Q: The target is a DUF551 domain-containing protein from Xenorhabdus: MDWIKCSDRLPDIYADILFVRNGCNDVHTGYLSDILDVFYSYSDDGLFDIECITHWMELPEPPTGE

The starting antibody Fv, numbered sequentially along each chain, is: VH: QVQLVQSGAEVKKPGASVKVSCKAFGYTFTNYAIHWVRQAPGQGLEWVGWITFSNGNTNYAQKFQGRVTMTRDTSISTAYMELSRLRSDDTAVYYCARNTGLDVPDMIWGQGTMVTVSS VL: DIQMTQSPSSVSASVGDRVTIACRASESVYYLLNWYQQRPGKAPQLLIYAASSLQSGVPSRFSGSGSGTDFTLTINSLQPEDFATYYCQQHYGKQRTFGGGTKLEIK

Backbone model:
């Protein structure tokens, strides 16, 4: 499971993902909106312009409990 | 130049279902959502929900949960909205709409589909 | 759901007048607020996005302002084609909510 550069490929809009900001080690959960080129962060309850986000990845599957 | 063309008007009885189609022309970008908005006669706009075209994820307004189903067929660039257990207050024009791209927001609207629910 | 309250519900004005329409959100929507114009019998059209940005082709007599919870649409020097219904819409988060609309009528 590898980080994807936004310059290589953007995530599907509204898909729940992990993403990181330029120059920041904090990992956010959120999604890319289909309007205004912004990422919404659930963790910060806030918005980031698309150019501030460098990498994303799909959310891992939750662990399966037996 | 994106254009959304919707299916024709429908007349239904209470309890029936209706399925409205929305076909996109002149655009190959697939990372967009189709929003459905309705407007009862003489009333305001009411958001019904959206479906993402690339993977079919949906989000419905709470009022329509359990009665609305949105689907799409990527091979013919067409989105669908099905509303079940119709009642007279579902009588409205149903619009589809979408963003034309990520760089500059623009909402392109279909022509609307009148759905009339009467006994 | 975030509720959007528009005021007034209707306004009568003359060509050349200045009109201001208000939209209030029940909680902050930041700048994620659109204004739409709907002429009778037509689908709505996007007029202003991001609270204050004019959509391509929209005359400069239209302007939007505000952020957070309080927003306004201003039309300077009304023209005959401006008599229509105007809606605000928030798109904060994954939900959308329209205001109740403001009908602009010729006096």
């Amino acid at each position: 499971m590898d980080w994807i550069k936004c310059s290589d490929r953007l995530p599907d809009i509204y898909a729940d993902i992990l993403f990181v900001r330029n120059g920041c080690n904090d990992v956010h959960t959120g999604y890319l909106s289909d309007i205004l080129d912004v990422f919404y962060s659930y963790s910060d309850d806030g918005l980031f312009d698309i150019e501030c986000i460098t990498h994303w990845m799909e959310l891992p599957e939750p662990p399966t409990g037996e | 130049q994106v254009q959304l063309v919707q299916s024709g008007a429908e007349v239904k009885k209470p309890g029936a279902s209706v399925k409205v189609s929305c076909k996109a022309f002149g655009y190959t970008f697939t990372n967009y959502a189709i929003h459905w908005v309705r407007q009862a006669p003489g009333q305001g706009l009411e958001w019904v929900g959206w479906i993402t075209f690339s993977n079919g994820n949906t989000n419905y307004a709470q009022k329509f949960q359990g009665r609305v189903t949105m689907t799409r067929d990527t091979s013919i660039s067409t989105a669908y909205m099905e509303l079940s257990r119709l009642r007279s207050d579902d009588t409205a024009v149903y619009y589809c709409a979408r963003n034309t791209g990520l760089d500059v927001p623009d909402m392109i609207w279909g022509q609307g589909t009148m759905v009339t629910v009467s006994s | 759901d975030i509720q959007m309250t528009q005021s007034p519900s209707s306004v009568s004005a003359s060509v050349g007048d200045r009109v201001t329409i208000a939209c209030r959100a029940s909680e902050s929507v930041y700048y994620l607020l659109n204004w739409y114009q709907q002429r009778p019998g037509k689908a709505p059209q996007l007029l202003i996005y991001a609270a204050s940005s004019l959509q391509s082709g929209v005359p400069s007599r239209f302007s939007g302002s505000g952020s957070g919870t309080d927003f306004t649409l201003t039309i300077n020097s009304l023209q005959p084609e401006d008599f229509a219904t105007y809606y605000c819409q928030q798109h904060y988060g994954k939900q959308r909510t329209f205001g109740g609309g403001t009908k602009l009528e010729i006096k």

A: Every structure and outcome here is a model's prediction, with nothing measured experimentally.

Q: Is the light Y92K mutant worth synthesizing for tighter binding?

A: Yes, it is predicted to bind better and becomes the running best. The tyrosine in CDR-L3 hydrogen-bonds to target Y40 and D45. Lysine still rests against Y40 and forms a salt bridge with D45, so positive charge plausibly suits this acidic spot.

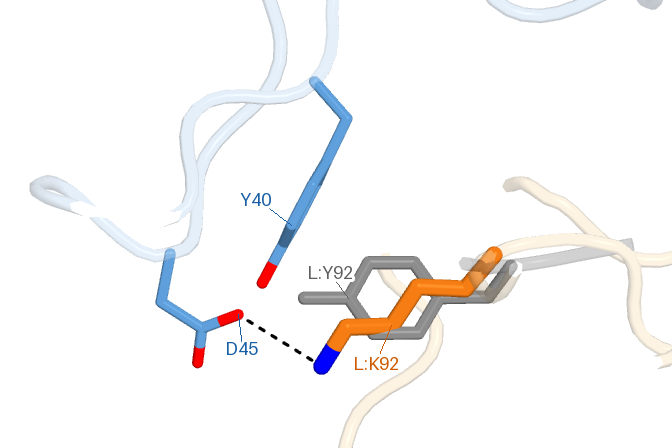
Light Y92K, with the old side chain gray, the new one orange, and target Y40 and D45 blue. The close-ups each come from a single predicted structure, whose polar contacts are dashed; the text follows the consensus of the predictions, so the two can differ.

Q: What's the binding verdict on light H91P+G93M+K94Q?

A: Unfavorable: weaker predicted binding, so the running best stands. Beforehand, light H91 contacts target I35 and L36, while light K94 engages target Y14, Y31 and D16. The mutant cannot be placed reliably, leaving its contacts unknown.

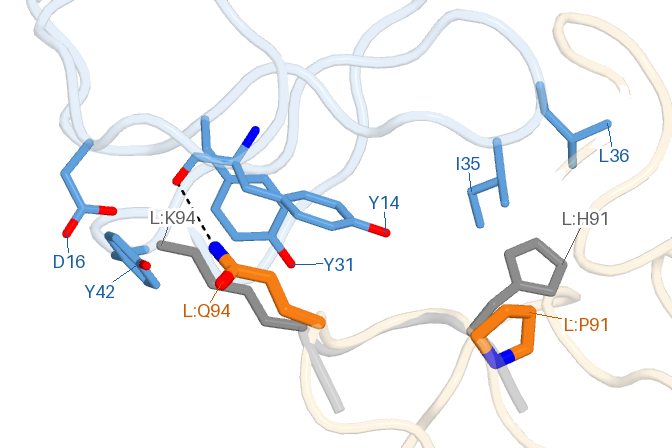
Light K94Q and H91P with target Y14, D16, Y31, I35 and L36.

Q: Is heavy T100R + light K92Y+R96L likely to make the binder stickier?

A: No, modelled binding is about unchanged, and the edits are dropped. Light 92 returns to hydrogen bonding, and light 96 loses its hydrogen bond to target Y14 and salt bridge with D34. Heavy 100 has no lasting contact either way. Gains elsewhere, including heavy N99 against target D34, may compensate.

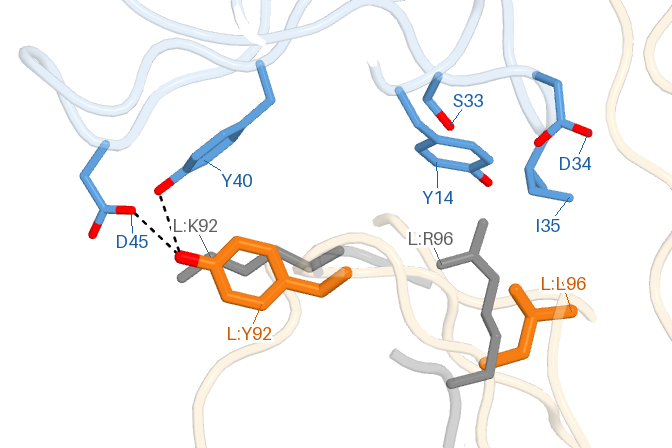
Light K92Y and R96L with target Y14, D34, Y40 and D45.

Q: Is heavy P105I + light Y31N+K92R worth making?

A: No, it is expected to bind worse and is set aside. Light R92 keeps the bridge to target D45 but leaves Y40. Light 31 loses target L36 and L47, and heavy I105 only grazes L36, where proline packs. Reduced hydrophobic contact is a plausible cause.

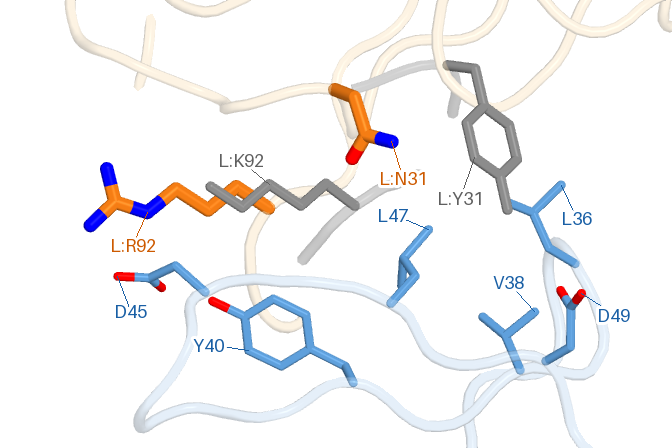
Light K92R and Y31N with target L36, Y40, D45 and L47.

Q: What's the verdict on heavy S54R+L102N+D103K?

A: Favorable: stronger predicted binding, and a new running best. Heavy D103 in CDR-H3 sits near the like-charged target D37, whereas lysine forms salt bridges with target D49 and E51. Heavy R54 adds one with target D12, while heavy 102 stays peripheral. Better charge matching probably helps, though no edit is isolated.

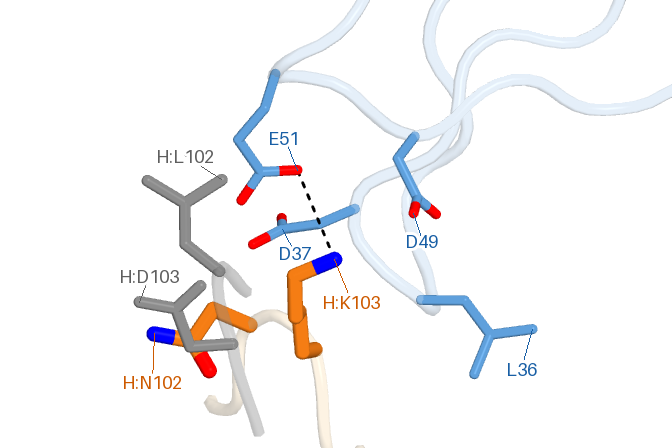
Heavy D103K and L102N with target L36, D37, D49 and E51, the old binder laid onto the new pose.

Q: Would heavy Y32R+N99I + light Y31N make it stickier?

A: No, it is modelled as far less sticky and is discarded. Heavy 99 trades a hydrogen bond to target D34's backbone for packing on I35, while heavy R32 picks up that backbone. Light 31 loses target L47, and heavy K103 loses its backbone bond to target D37. The losses apparently outweigh the gains.

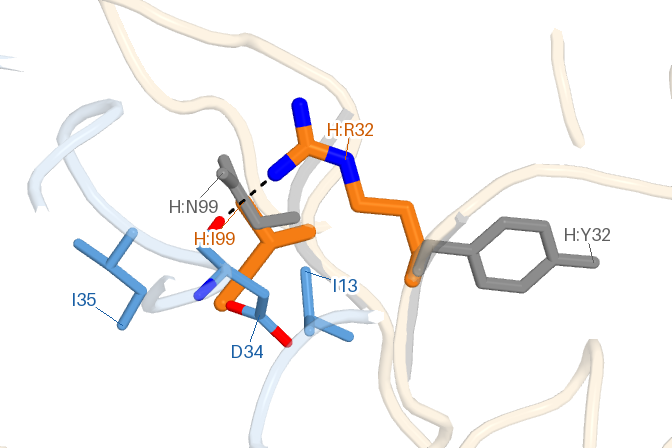
Heavy N99I and Y32R with target I13, D34 and I35.

Q: Is heavy R54S+M107F + light Y30L+R96H worth synthesizing?

A: Yes, predicted binding improves, making this the running best. Heavy 107 now reaches target I35, and light 30 shifts from target D45 to L47. Heavy 54 swaps its bridge to target D12 for a hydrogen bond, and light 96 gives up its bonds to target Y14 and D34. The hydrophobic contacts may repay those costs, alongside light K92 renewing its contacts with target Y40 and D45.

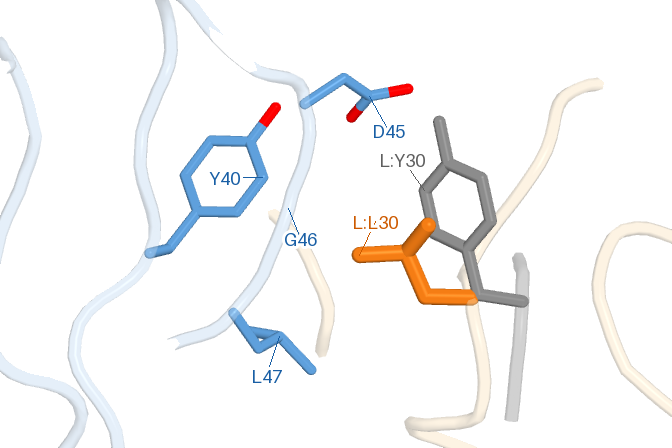
Light Y30L with target Y40, D45, G46 and L47.

Q: What's the verdict on light L30W+Y49V+H91L?

A: Unfavorable: much weaker computed binding, so nothing carries forward. Light W30 spreads beyond target L47 to Y40, D45 and G46, but light 49, in the framework, and light 91 both lose target L36. Heavy N102's backbone bond to it also disappears, suggesting that holding this leucine matters.

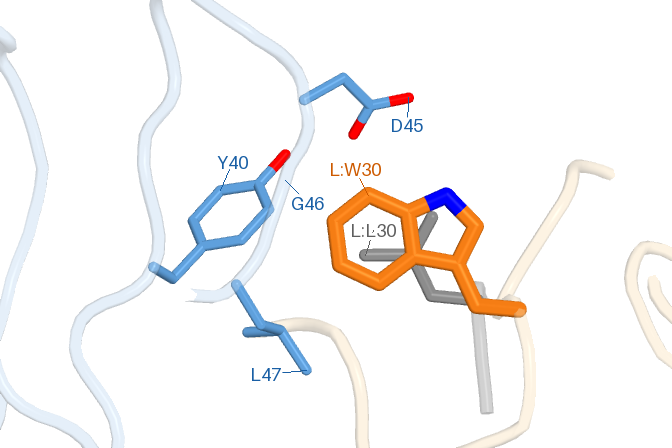
Light L30W with target Y40, D45, G46 and L47.

Q: Is heavy N55K + light K92Y+K94W likely to be stickier?

A: No, it is predicted to be far less sticky, and the running best stays. The edits remove heavy N55, which hydrogen-bonds to target D12, and the light-chain lysines paired with target D45 and D16. No dependable pose shows what replaces those contacts.

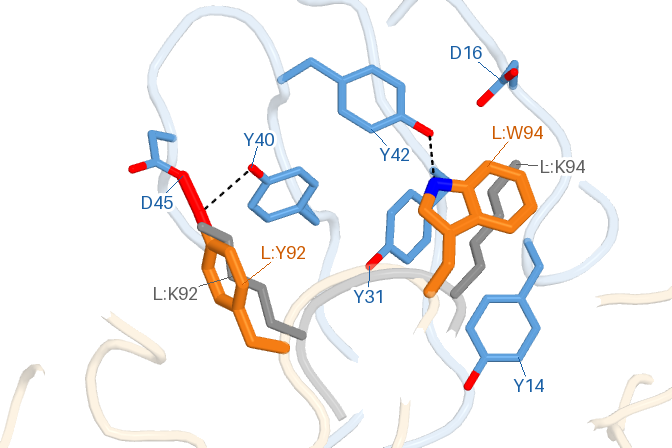
Light K94W and K92Y with target Y14, D16, Y31, Y40 and D45.

Q: Does heavy V104T merit synthesis?

A: Probably not; predicted binding hardly moves, so valine stays. Neither side chain contacts the target consistently, which may explain why an added hydroxyl matters little here.

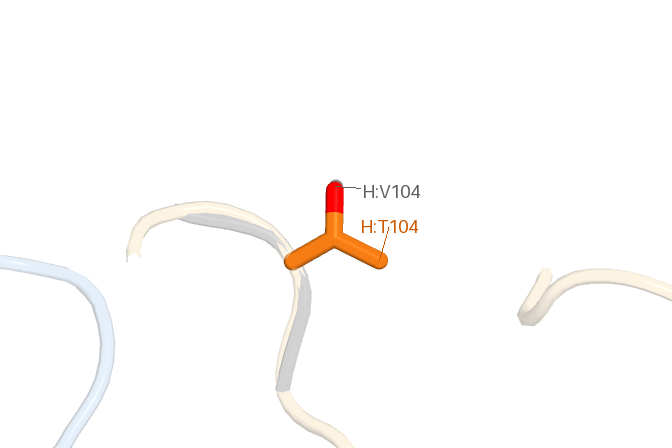
Heavy V104T, with no target residue close enough to draw.

Q: What's the verdict on heavy F29Y+W50M + light Y31F?

A: Favorable: stronger modelled binding, and it becomes the running best. Heavy 29 still lacks steady contact, heavy 50 stays against target Y14, and light 31 against target L47, so these contacts don't explain the gain. Added packing elsewhere, on target D12, I13 and D45, may contribute.

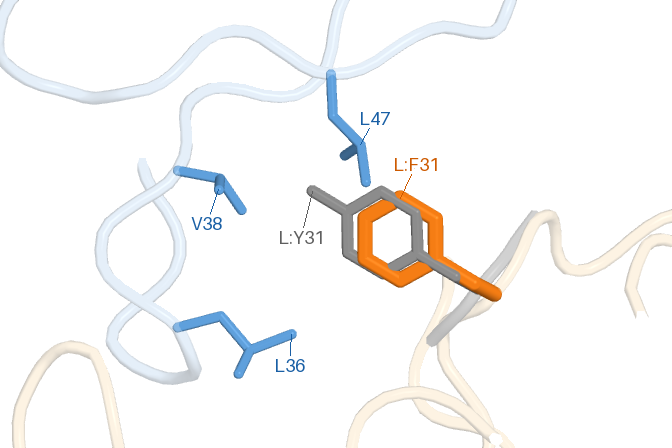
Light Y31F with target L36, V38 and L47.

Q: Would heavy N102L make it stickier?

A: No, expected binding is about the same, and asparagine is retained. Its backbone hydrogen bond with target L36 gives way to glancing contact with L36 and D37, so that bond alone seems dispensable.

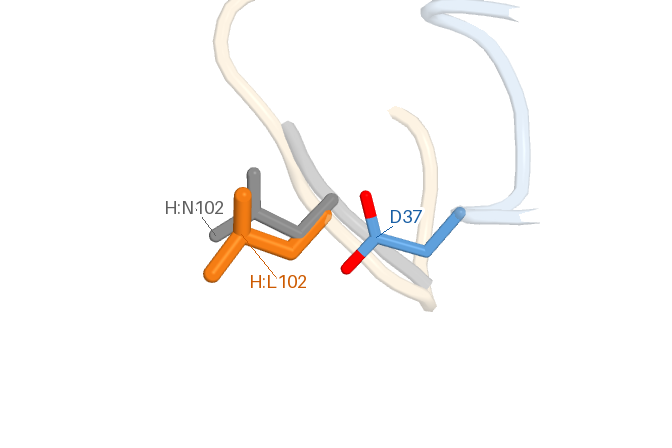
Heavy N102L with target D37.

Q: Is heavy Y32L + light G93M+K94F worth making?

A: No, it is predicted to bind far worse and is dropped. In the running best, heavy Y32 only brushes the target, light G93's backbone bonds to target Y31, and light K94 bridges to target D16. Phenylalanine cannot supply that charge, but without a trustworthy pose the cause remains uncertain.

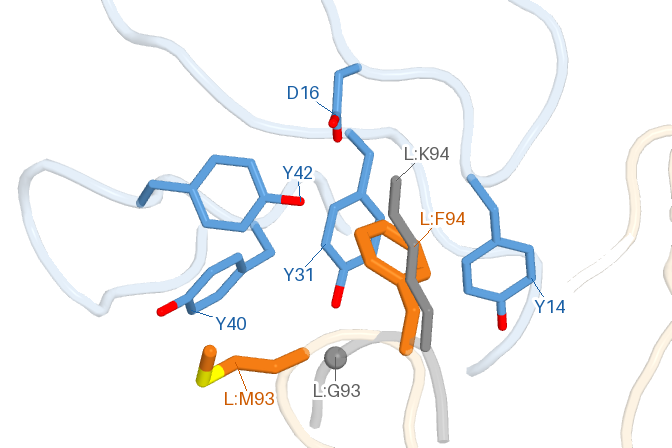
Light K94F and G93M with target Y14, D16 and Y31, the mutant laid onto the earlier design's pose.

Q: What's the verdict on heavy N31K+M50W+T52L+N102L?

A: Unfavorable: much weaker predicted binding, leaving the running best in place. Heavy N31 in CDR-H1 hydrogen-bonds to the backbone of target P11 and I13; lysine instead reaches L10's backbone and bridges to D12. Heavy 50 and 52 keep their partners, but heavy S54 loses its bond to target D12, and heavy A33 its bond to target D34. Since heavy N102L alone changes little, a disturbed fit around target D12 is a likelier cause.

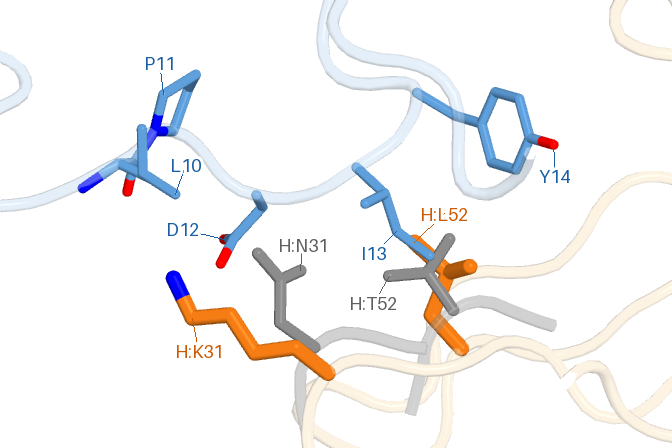
Heavy N31K and T52L with target L10, P11, D12, I13 and Y14.

Q: Is heavy N55K+N99V+P105F + light K94S likely to be stickier?

A: No, it is modelled as far less sticky and is not kept. Light 94 loses target Y14, D16 and Y31 altogether. Heavy 55 and 99 still touch the target but lose their hydrogen bonds to its D12 and D34. Heavy F105 adds target I35 to its L36 contact, apparently too little to compensate.

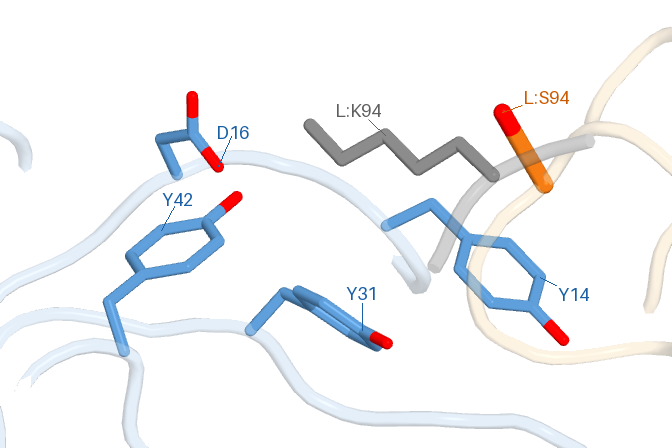
Light K94S with target Y14, D16, Y31 and Y42.

Q: Which design comes out best overall?

A: The one carrying heavy F29Y+W50M+L102N+D103K+M107F and light Y30L+Y31F+Y92K+R96H. It is predicted to bind far better than the start, with a confidently modelled interface: VH: QVQLVQSGAEVKKPGASVKVSCKAFGYTYTNYAIHWVRQAPGQGLEWVGMITFSNGNTNYAQKFQGRVTMTRDTSISTAYMELSRLRSDDTAVYYCARNTGNKVPDFIWGQGTMVTVSS VL: DIQMTQSPSSVSASVGDRVTIACRASESVLFLLNWYQQRPGKAPQLLIYAASSLQSGVPSRFSGSGSGTDFTLTINSLQPEDFATYYCQQHKGKQHTFGGGTKLEIK

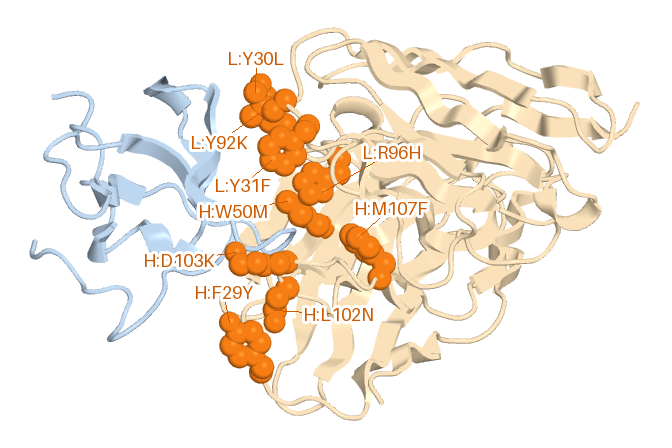
The final complex, target pale blue and binder pale orange, with side chains that differ from the start as orange spheres.

Q: What does this target want from a binder?

A: The predictions favor lysines facing its acidic residues: light 92 at target D45, light 94 at target D16, and heavy 103 at target E51. They also favor hydrophobic or aromatic cover, with heavy P105 and F107 and light Y49 and H91 on target I35 and L36, and light L30, F31 and L32 on target L47. Small, neutral hydrogen-bonding side chains suit the rest: heavy N31, S54 and N55 around target D12, and heavy N99 at target D34's backbone.

They disfavor replacing light K94, putting asparagine at light 31, uncovering target L36, or placing lysine at heavy 31 or 55 merely because an acid is nearby. Each of those warnings is inferred from mutants with several edits.